# A helical minibinder on a STAS domain

The binder covered a largely helical surface of a STAS-domain containing protein from Paludisphaera borealis. Leucine, valine and alanine side chains made much of this patch nonpolar, while exposed backbone groups, serines and charged residues bordered it. All structures and binding outcomes here were computed by a model, not measured.

Target sequence: MSIATTTPDDPSGRCPVCGAVVVDAANRSCDGCGWLAWFSWEDLGDVQVLKPAGNLLHPEPLQKFLDAFTPRPGSRFVLNLADAQYISSAALAKLLTLRKRLLGQNARIVLRYVHPDLWEVFRVTRLDSYFEVED

Starting binder, 72 residues: MSEERRRRYQAFFFAAQFLIKKGDEEKVVEIGKRADKAKNLKEVIEILKESLPDELDELKEFMIDNFGFELE

Computed backbone of the complex, before any changes:
């Protein structure tokens, strides 16, 4: 599906992973690759917000975001996880890549609305110290 | 989460932290994709052995020293 897009206008209507036209936007699924990992993006200047529109099952949506993303130095990057209850190992590894890139530009990464079951994964793997959490 | 699932996550992500310290972030995603298909801890350990044959002893020591985690 086209995830919730980064703007109210999604001019392409295309899957951010494979580029296929999303025929059933209401289901937020991609007929080309089968992924449901859509996101919205807001750039508010000193604050940037990325919100996945569901579970983070695959690394490729984050990879596509990273391919186009230029961190704003000194900014605050918010990852809104309100719709996510699960993250795959490969997607979390890609999230660590995003974190490293942000820190390299003196930007902060902050997680919001982290489901308790998802946070437990961060805790048992000692990755909870890698991320700030806000609500 | 179950003990089995917890140990699978720990095995992969402690290895990921080792690889990040060595500058091998590309391997972290590659190994993570394989780990997502693993059905048990033994399979994660085999993935690590296959992916890091020359670093396995160093990885095991890193896991014990930093996390108190015995890989196998």
């Amino acid at each position: 599906m086209s995830i919730a897009t980064t703007t109210p206008d999604d001019p392409s209507g295309r899957c951010p992973v494979c580029g296929a036209v999303v025929v059933d936007a209401a289901n937020r699924s991609c007929d080309g690759c089968g992924w449901l990992a859509w996101f919205s993006w807001e750039d508010l200047g000193d604050v940037q917000v990325l919100k996945p529109a569901g579970n983070l099952l695959h690394p490729e949506p984050l990879q596509k975001f990273l391919d186009a993303f230029t961190p704003r130095p000194g900014s605050r990057f918010v990852l809104n996880l309100a719709d996510a209850q699960y993250i795959s190992s490969a997607a979390l590894a890609k999230l660590l890549t995003l974190r490293k890139r942000l820190l390299g530009q003196n930007a902060r990464i902050v997680l919001r609305y982290v489901h308790p079951d998802l946070w437990e994964v961060f805790r048992v793997t000692r990755l909870d110290s890698y991320f700030e959490v806000e609500d | 989460m179950s003990e089995e699932r917890r140990r699978r996550y720990q095995a992969f992500f402690f290895a990921a932290q080792f690889l990040i310290k060595k500058g091998d972030e590309e391997k972290v995603v590659e190994i993570g994709k394989r780990a997502d298909k693993a059905k048990n801890l033994k399979e994660v350990i085999e993935i690590l052995k296959e992916s890091l044959p020359d670093e396995l002893d160093e990885l095991k020591e890193f896991m014990i020293d930093n996390f108190g985690f015995e890989l196998e």

In the predicted complex, the binder's first helix lay across target L92, L96 and the stretch from V121 to L127. Its second ran past target S89, A93 and P59, and its fourth reached target R126. Each mutant was made from, and compared with, the best design so far, called the incumbent.

## Q10→V

The calculation strongly disfavored Q10→V in helix 1. Glutamine had hydrogen-bonded to the backbone of target V124, whereas valine simply rested against V124 and T125. The lost bond need not have been the cause, since valine's β-branched shape suits helices poorly and may have fitted badly here.

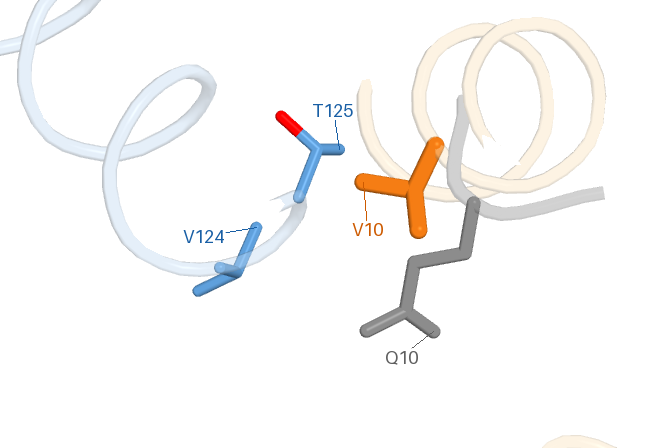
Q10→V beside target V124 and T125, with the old side chain gray, the new one orange and target residues blue. Here and below, any dashes link polar atoms that lie close in one sampled model; the text counts only contacts that most of the models share.

## M1→R

At the binder's N-terminus, M1→R had a large negative predicted effect. Methionine had lain against target E120, V121 and V124, but arginine found no lasting partner despite the nearby glutamate. A charged group was probably a poor replacement for a nonpolar chain over the two valines.

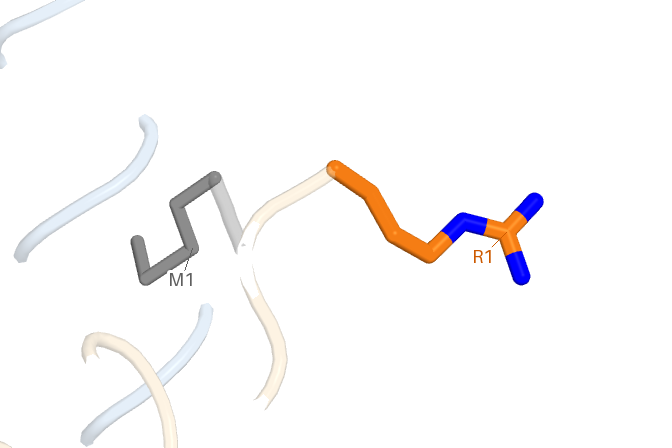
M1→R, with the old binder laid onto the new pose and no target residue near enough to draw.

## V28→F/K33→G

The helix 2 pair V28→F/K33→G was disfavored by the calculation. Phenylalanine kept valine's contact with target A93 and reached L96, but glycine gave up lysine's packing against target P59 and its salt bridge to E60. Those losses, or glycine's tendency to loosen helices, may have been responsible, though neither substitution was tested alone.

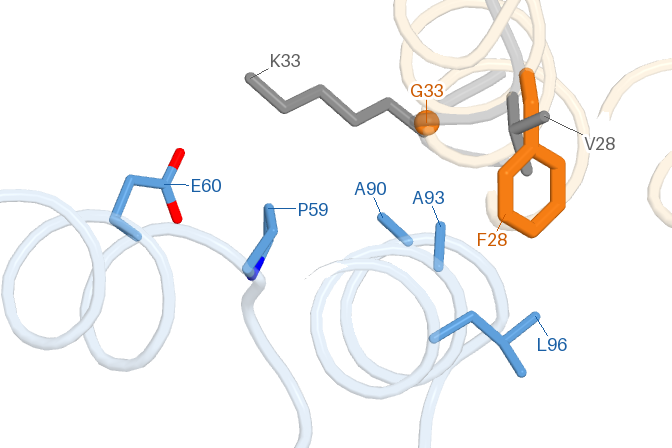
V28→F/K33→G with target P59, E60, A90, A93 and L96.

## D36→I

For D36→I in helix 2, the predicted effect was strongly negative. Aspartate had hydrogen-bonded to the side chain of target S89 and the backbone of S89 and A90, at the start of a helix, where a carboxylate can cap free amide groups. Isoleucine lay against target L57 instead, and contacts shifted elsewhere, suggesting that the cap had held the binder in position.

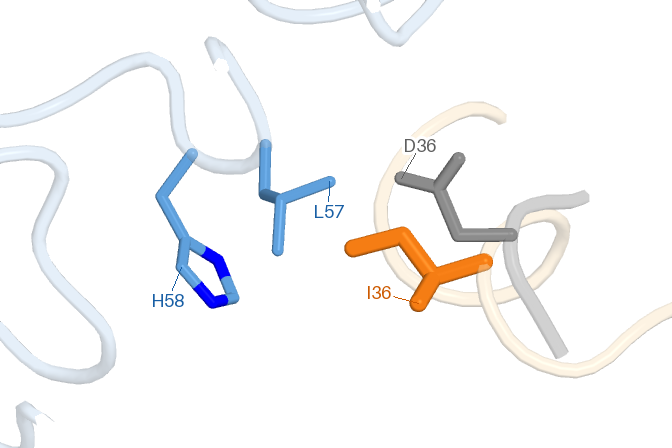
D36→I near target L57 and H58, with the old binder laid onto the new pose.

## I20→F

The calculation favored I20→F in helix 1, and this mutant became the incumbent. Both side chains rested on target L96, so a change of partner did not explain the gain. The broader aromatic ring may have covered that leucine more completely.

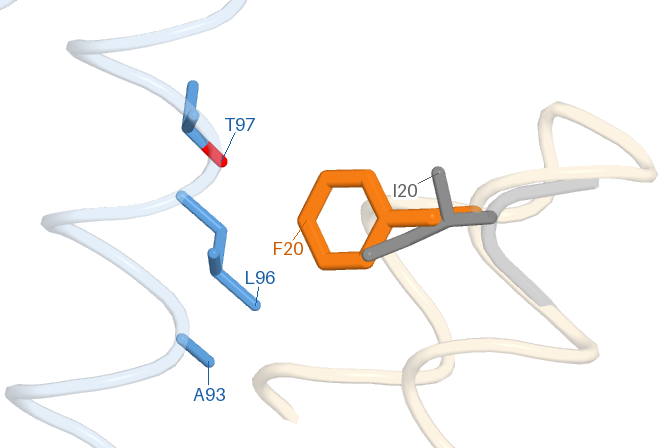
I20→F beside target A93, L96 and T97.

## F13→K

F13→K, midway along helix 1, was heavily disfavored in the calculation. Phenylalanine had sat among target S89, L92, T125 and L127, of which lysine retained only L92 and T125. Burying a charge among leucines, with no acidic partner, was the likely cost.

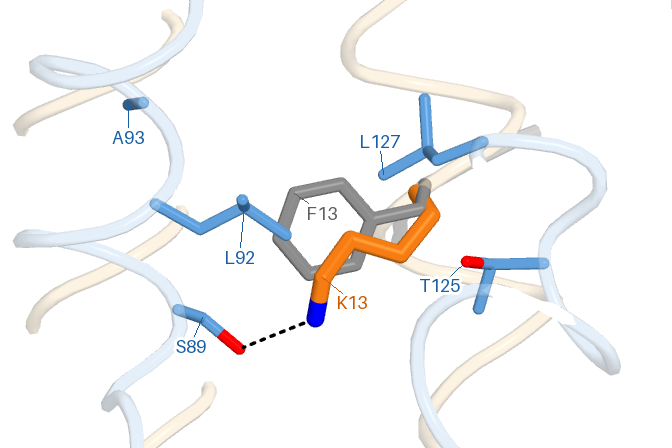
F13→K among target S89, L92, A93, T125 and L127.

## Y9→M

The helix 1 substitution Y9→M left the prediction about level and was not kept. In the incumbent, tyrosine touched target V121 and hydrogen-bonded to the backbone of I87. Methionine preserved only the V121 contact, implying that the bond contributed little.

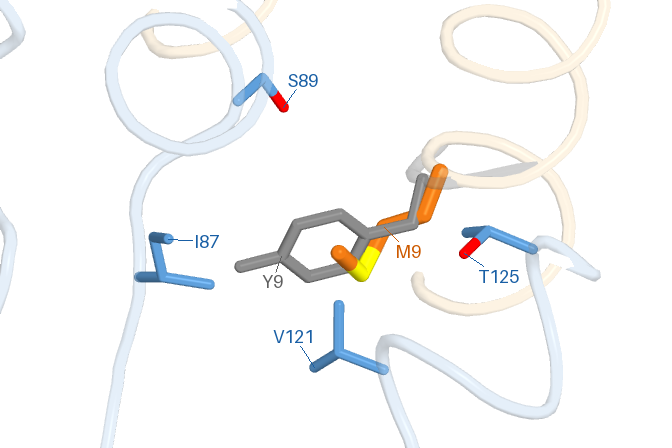
Y9→M with target I87, S89, V121 and T125.

## A35→V

A35→V in helix 2 had a positive predicted effect and was carried forward. Alanine had made no steady target contact, and valine only grazed target S89, while binder R5 and Y9 lost their links to target Y86 and I87, respectively. These contacts did not account for the improvement.

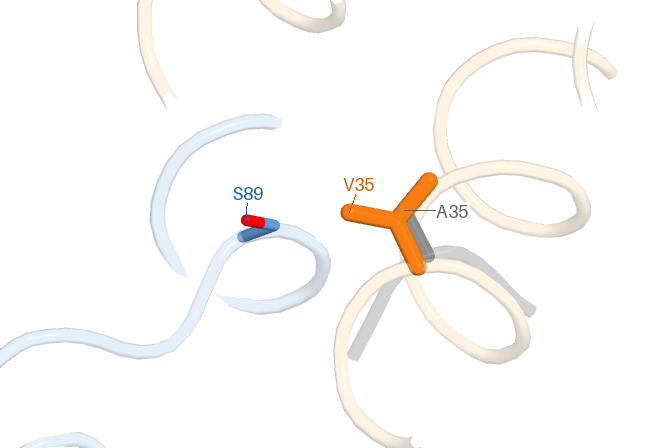
A35→V next to target S89.

## F13→M/V28→A

Spanning helices 1 and 2, F13→M/V28→A was favored by the calculation and became the incumbent. Methionine kept target L92, T125 and L127 and exchanged S89 for L96. Alanine largely withdrew from target A93, which binder F12 now contacted. A flexible nonpolar chain and a smaller neighbor may have settled more comfortably together, but their contributions could not be separated.

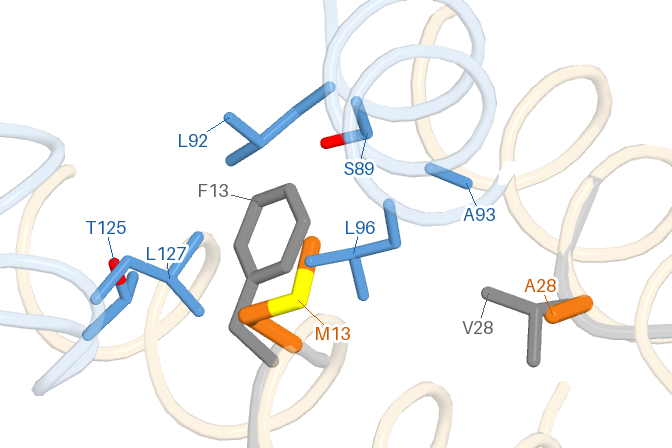
F13→M/V28→A with target S89, L92, A93, L96, T125 and L127.

## M1→H/F20→K

The predicted effect of M1→H/F20→K, at the N-terminus and in helix 1, was severely negative. Methionine had covered target E120 and V121, and phenylalanine target L96 and T97. The mutant could not be placed reliably, leaving its contacts unknown. Making two nonpolar contact points polar at once plausibly undermined the interface.

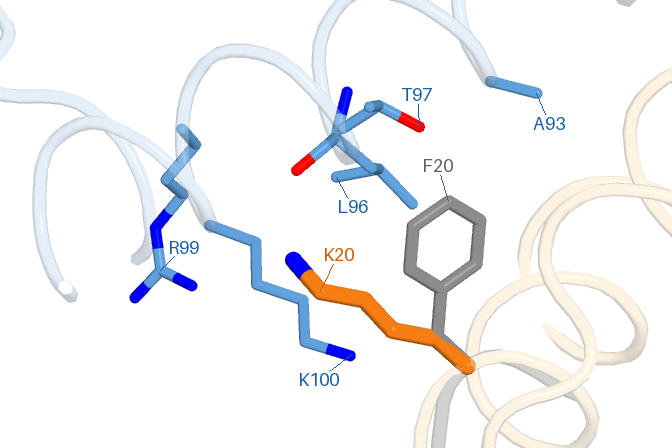
F20→K near target A93, L96, T97, R99 and K100, with the mutant laid onto the earlier design's pose.

## R6→L

R6→L in helix 1 was neither favored nor disfavored by the calculation, so arginine stayed. Leucine extended arginine's contact with target V124 to E120 and V121, while binder M1 lost touch with target E120. Coverage of this patch may have been mostly redistributed.

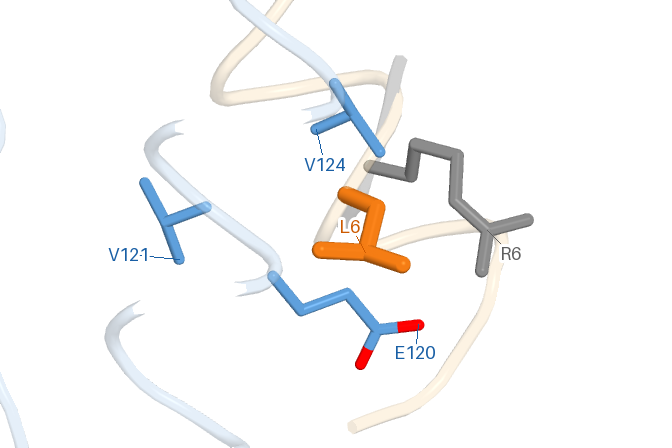
R6→L beside target E120, V121 and V124.

## Y9→M/D36→L

The calculation strongly disfavored Y9→M/D36→L, in helices 1 and 2. Methionine again kept target V121 without the bond to I87. Leucine touched target S88 but could not reproduce aspartate's bonds to the S89 and A90 backbone. Because Y9→M alone had been neutral in an earlier incumbent, loss of the helix cap was the likelier cause.

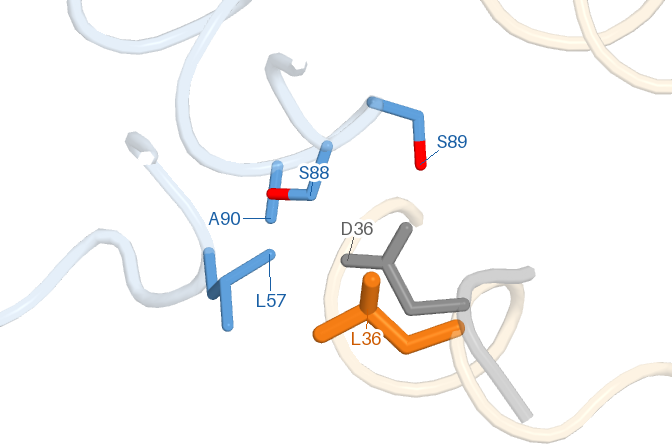
D36→L with target L57, S88, S89 and A90.

## Q10→K

With Q10→K in helix 1, the prediction hardly moved and the incumbent stood. Lysine stayed against target V124 but lacked glutamine's backbone hydrogen bond. That bond thus appeared dispensable, and valine's earlier penalty more probably arose from its short, branched shape.

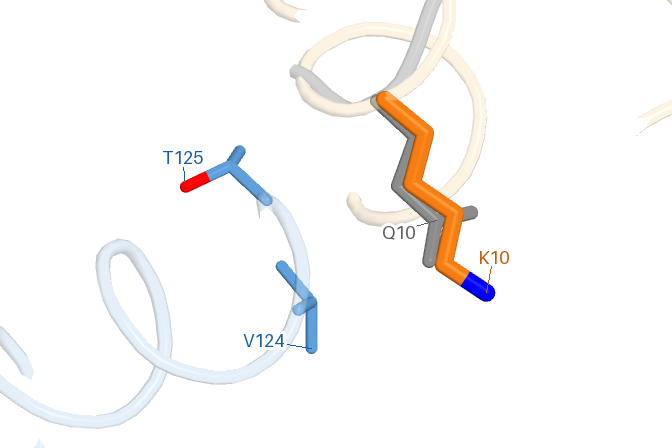
Q10→K beside target V124 and T125.

## Y9→L/V35→H

Y9→L/V35→H, in helices 1 and 2, had no appreciable predicted effect and was set aside. Leucine held on to target V121 without tyrosine's bond to I87, and histidine hydrogen-bonded to target S89, which valine had only brushed. Both substitutions may have been tolerated, or their effects may have canceled.

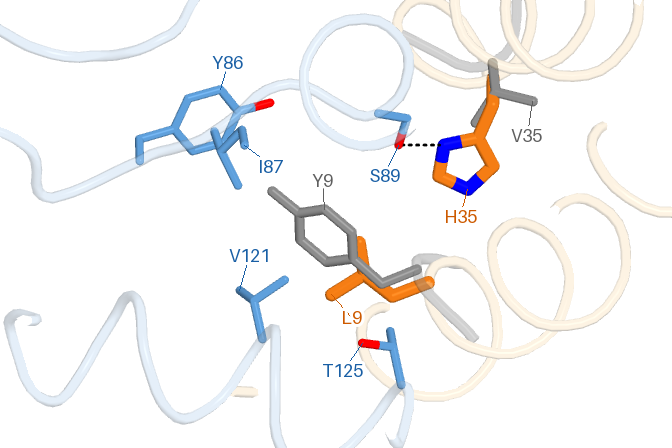
Y9→L/V35→H with target Y86, I87, S89, V121 and T125.

## K33→R/F67→L

The calculation was indifferent to K33→R/F67→L, in helices 2 and 4, and neither was retained. Arginine reproduced lysine's contact with target P59 and salt bridge to E60. Leucine lost the ring's packing against target R126 but kept the backbone hydrogen bond to it. Preserving the polar interactions may have sufficed.

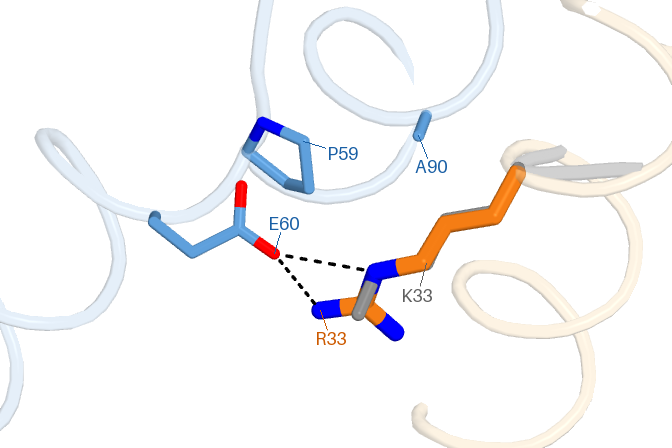
K33→R near target P59, E60 and A90.

## Q17→R

Q17→R in helix 1 was computed to be about neutral, and glutamine remained. Arginine kept the hydrogen bonds to target Y130 and the T125 backbone, added one to the R126 backbone, and lay against L127 and Y130. The cost of removing water from a charged group perhaps offset the extra contacts.

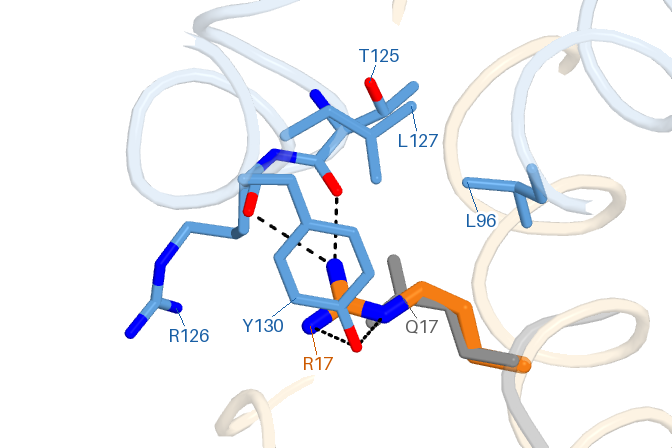
Q17→R among target L96, T125, R126, L127 and Y130.

## N66→S

The prediction was essentially unchanged by N66→S in helix 4, which was not adopted. Asparagine and serine each made only glancing contact with target R126, consistent with a peripheral position.

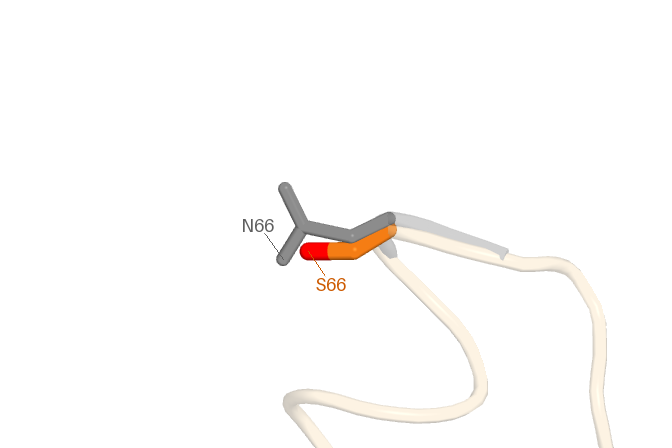
N66→S, with no target residue close enough to draw.

## Q10→V/V29→K

A large negative predicted effect accompanied Q10→V/V29→K, in helices 1 and 2. Binder V10 again met target V124 and T125 without a hydrogen bond, while binder K29 kept its predecessor's contacts with target P59 and K94. Q10→V had been costly alone and could explain the result. Repulsion between the two lysines was possible but was not isolated.

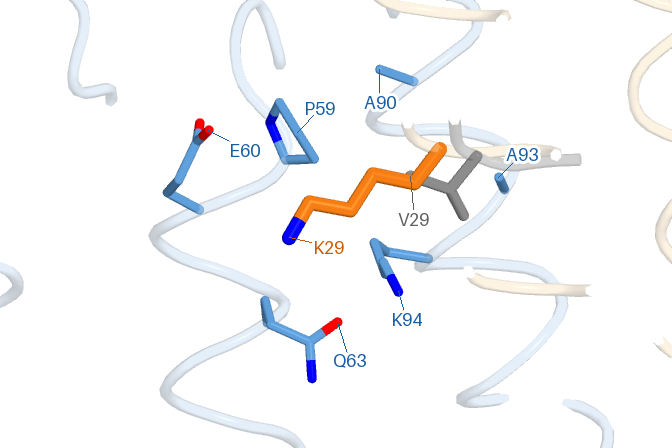
V29→K with target P59, E60, Q63, A90, A93 and K94.

## I20→F/A35→V/F13→M/V28→A

The best design overall carried I20→F, A35→V and F13→M/V28→A. The calculation favored it strongly over the starting binder, and its interface was predicted with confidence.

Final sequence: MSEERRRRYQAFMFAAQFLFKKGDEEKAVEIGKRVDKAKNLKEVIEILKESLPDELDELKEFMIDNFGFELE

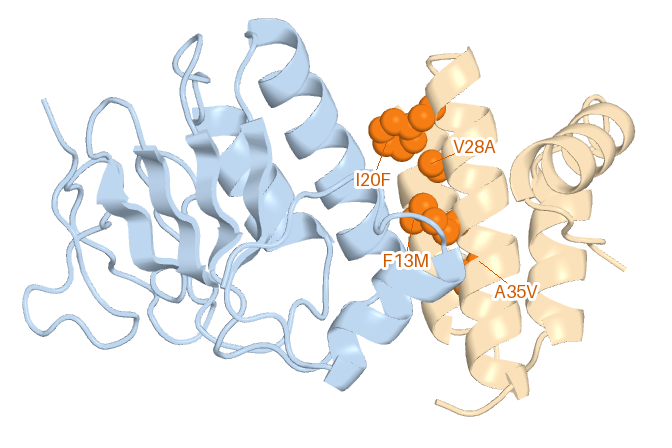
The whole final complex, with the target pale blue, the binder pale orange and side chains that differ from the start as orange spheres.

## What the predictions favored on this surface

The predictions favored nonpolar side chains over the target's leucines and valines. Binder position 13, facing target L92 and L127, took phenylalanine or methionine, the latter doing better in combination with alanine at 28. Position 20 preferred phenylalanine to isoleucine against target L96, and methionine at position 1 suited the patch around target V121. Valine was preferred to alanine at position 35, for reasons the contacts did not reveal.

The clearest polar preference was for binder D36, whose carboxylate capped the target helix at S89 and A90. Lysine or arginine at binder position 33 complemented target E60, and glutamine or arginine at 17 bonded to target T125 and Y130. Position 10 appeared to need a long, helix-compatible side chain such as glutamine or lysine. Binder positions 6, 9, 66 and 67 could be varied with little predicted effect.

The changes to avoid, by these predictions, were a positive charge at position 1 or 13, an aliphatic residue at 36, and valine at 10. Lysine at 20 or 29, phenylalanine at 28 and glycine at 33 were also suspect, although each appeared only in a double mutant.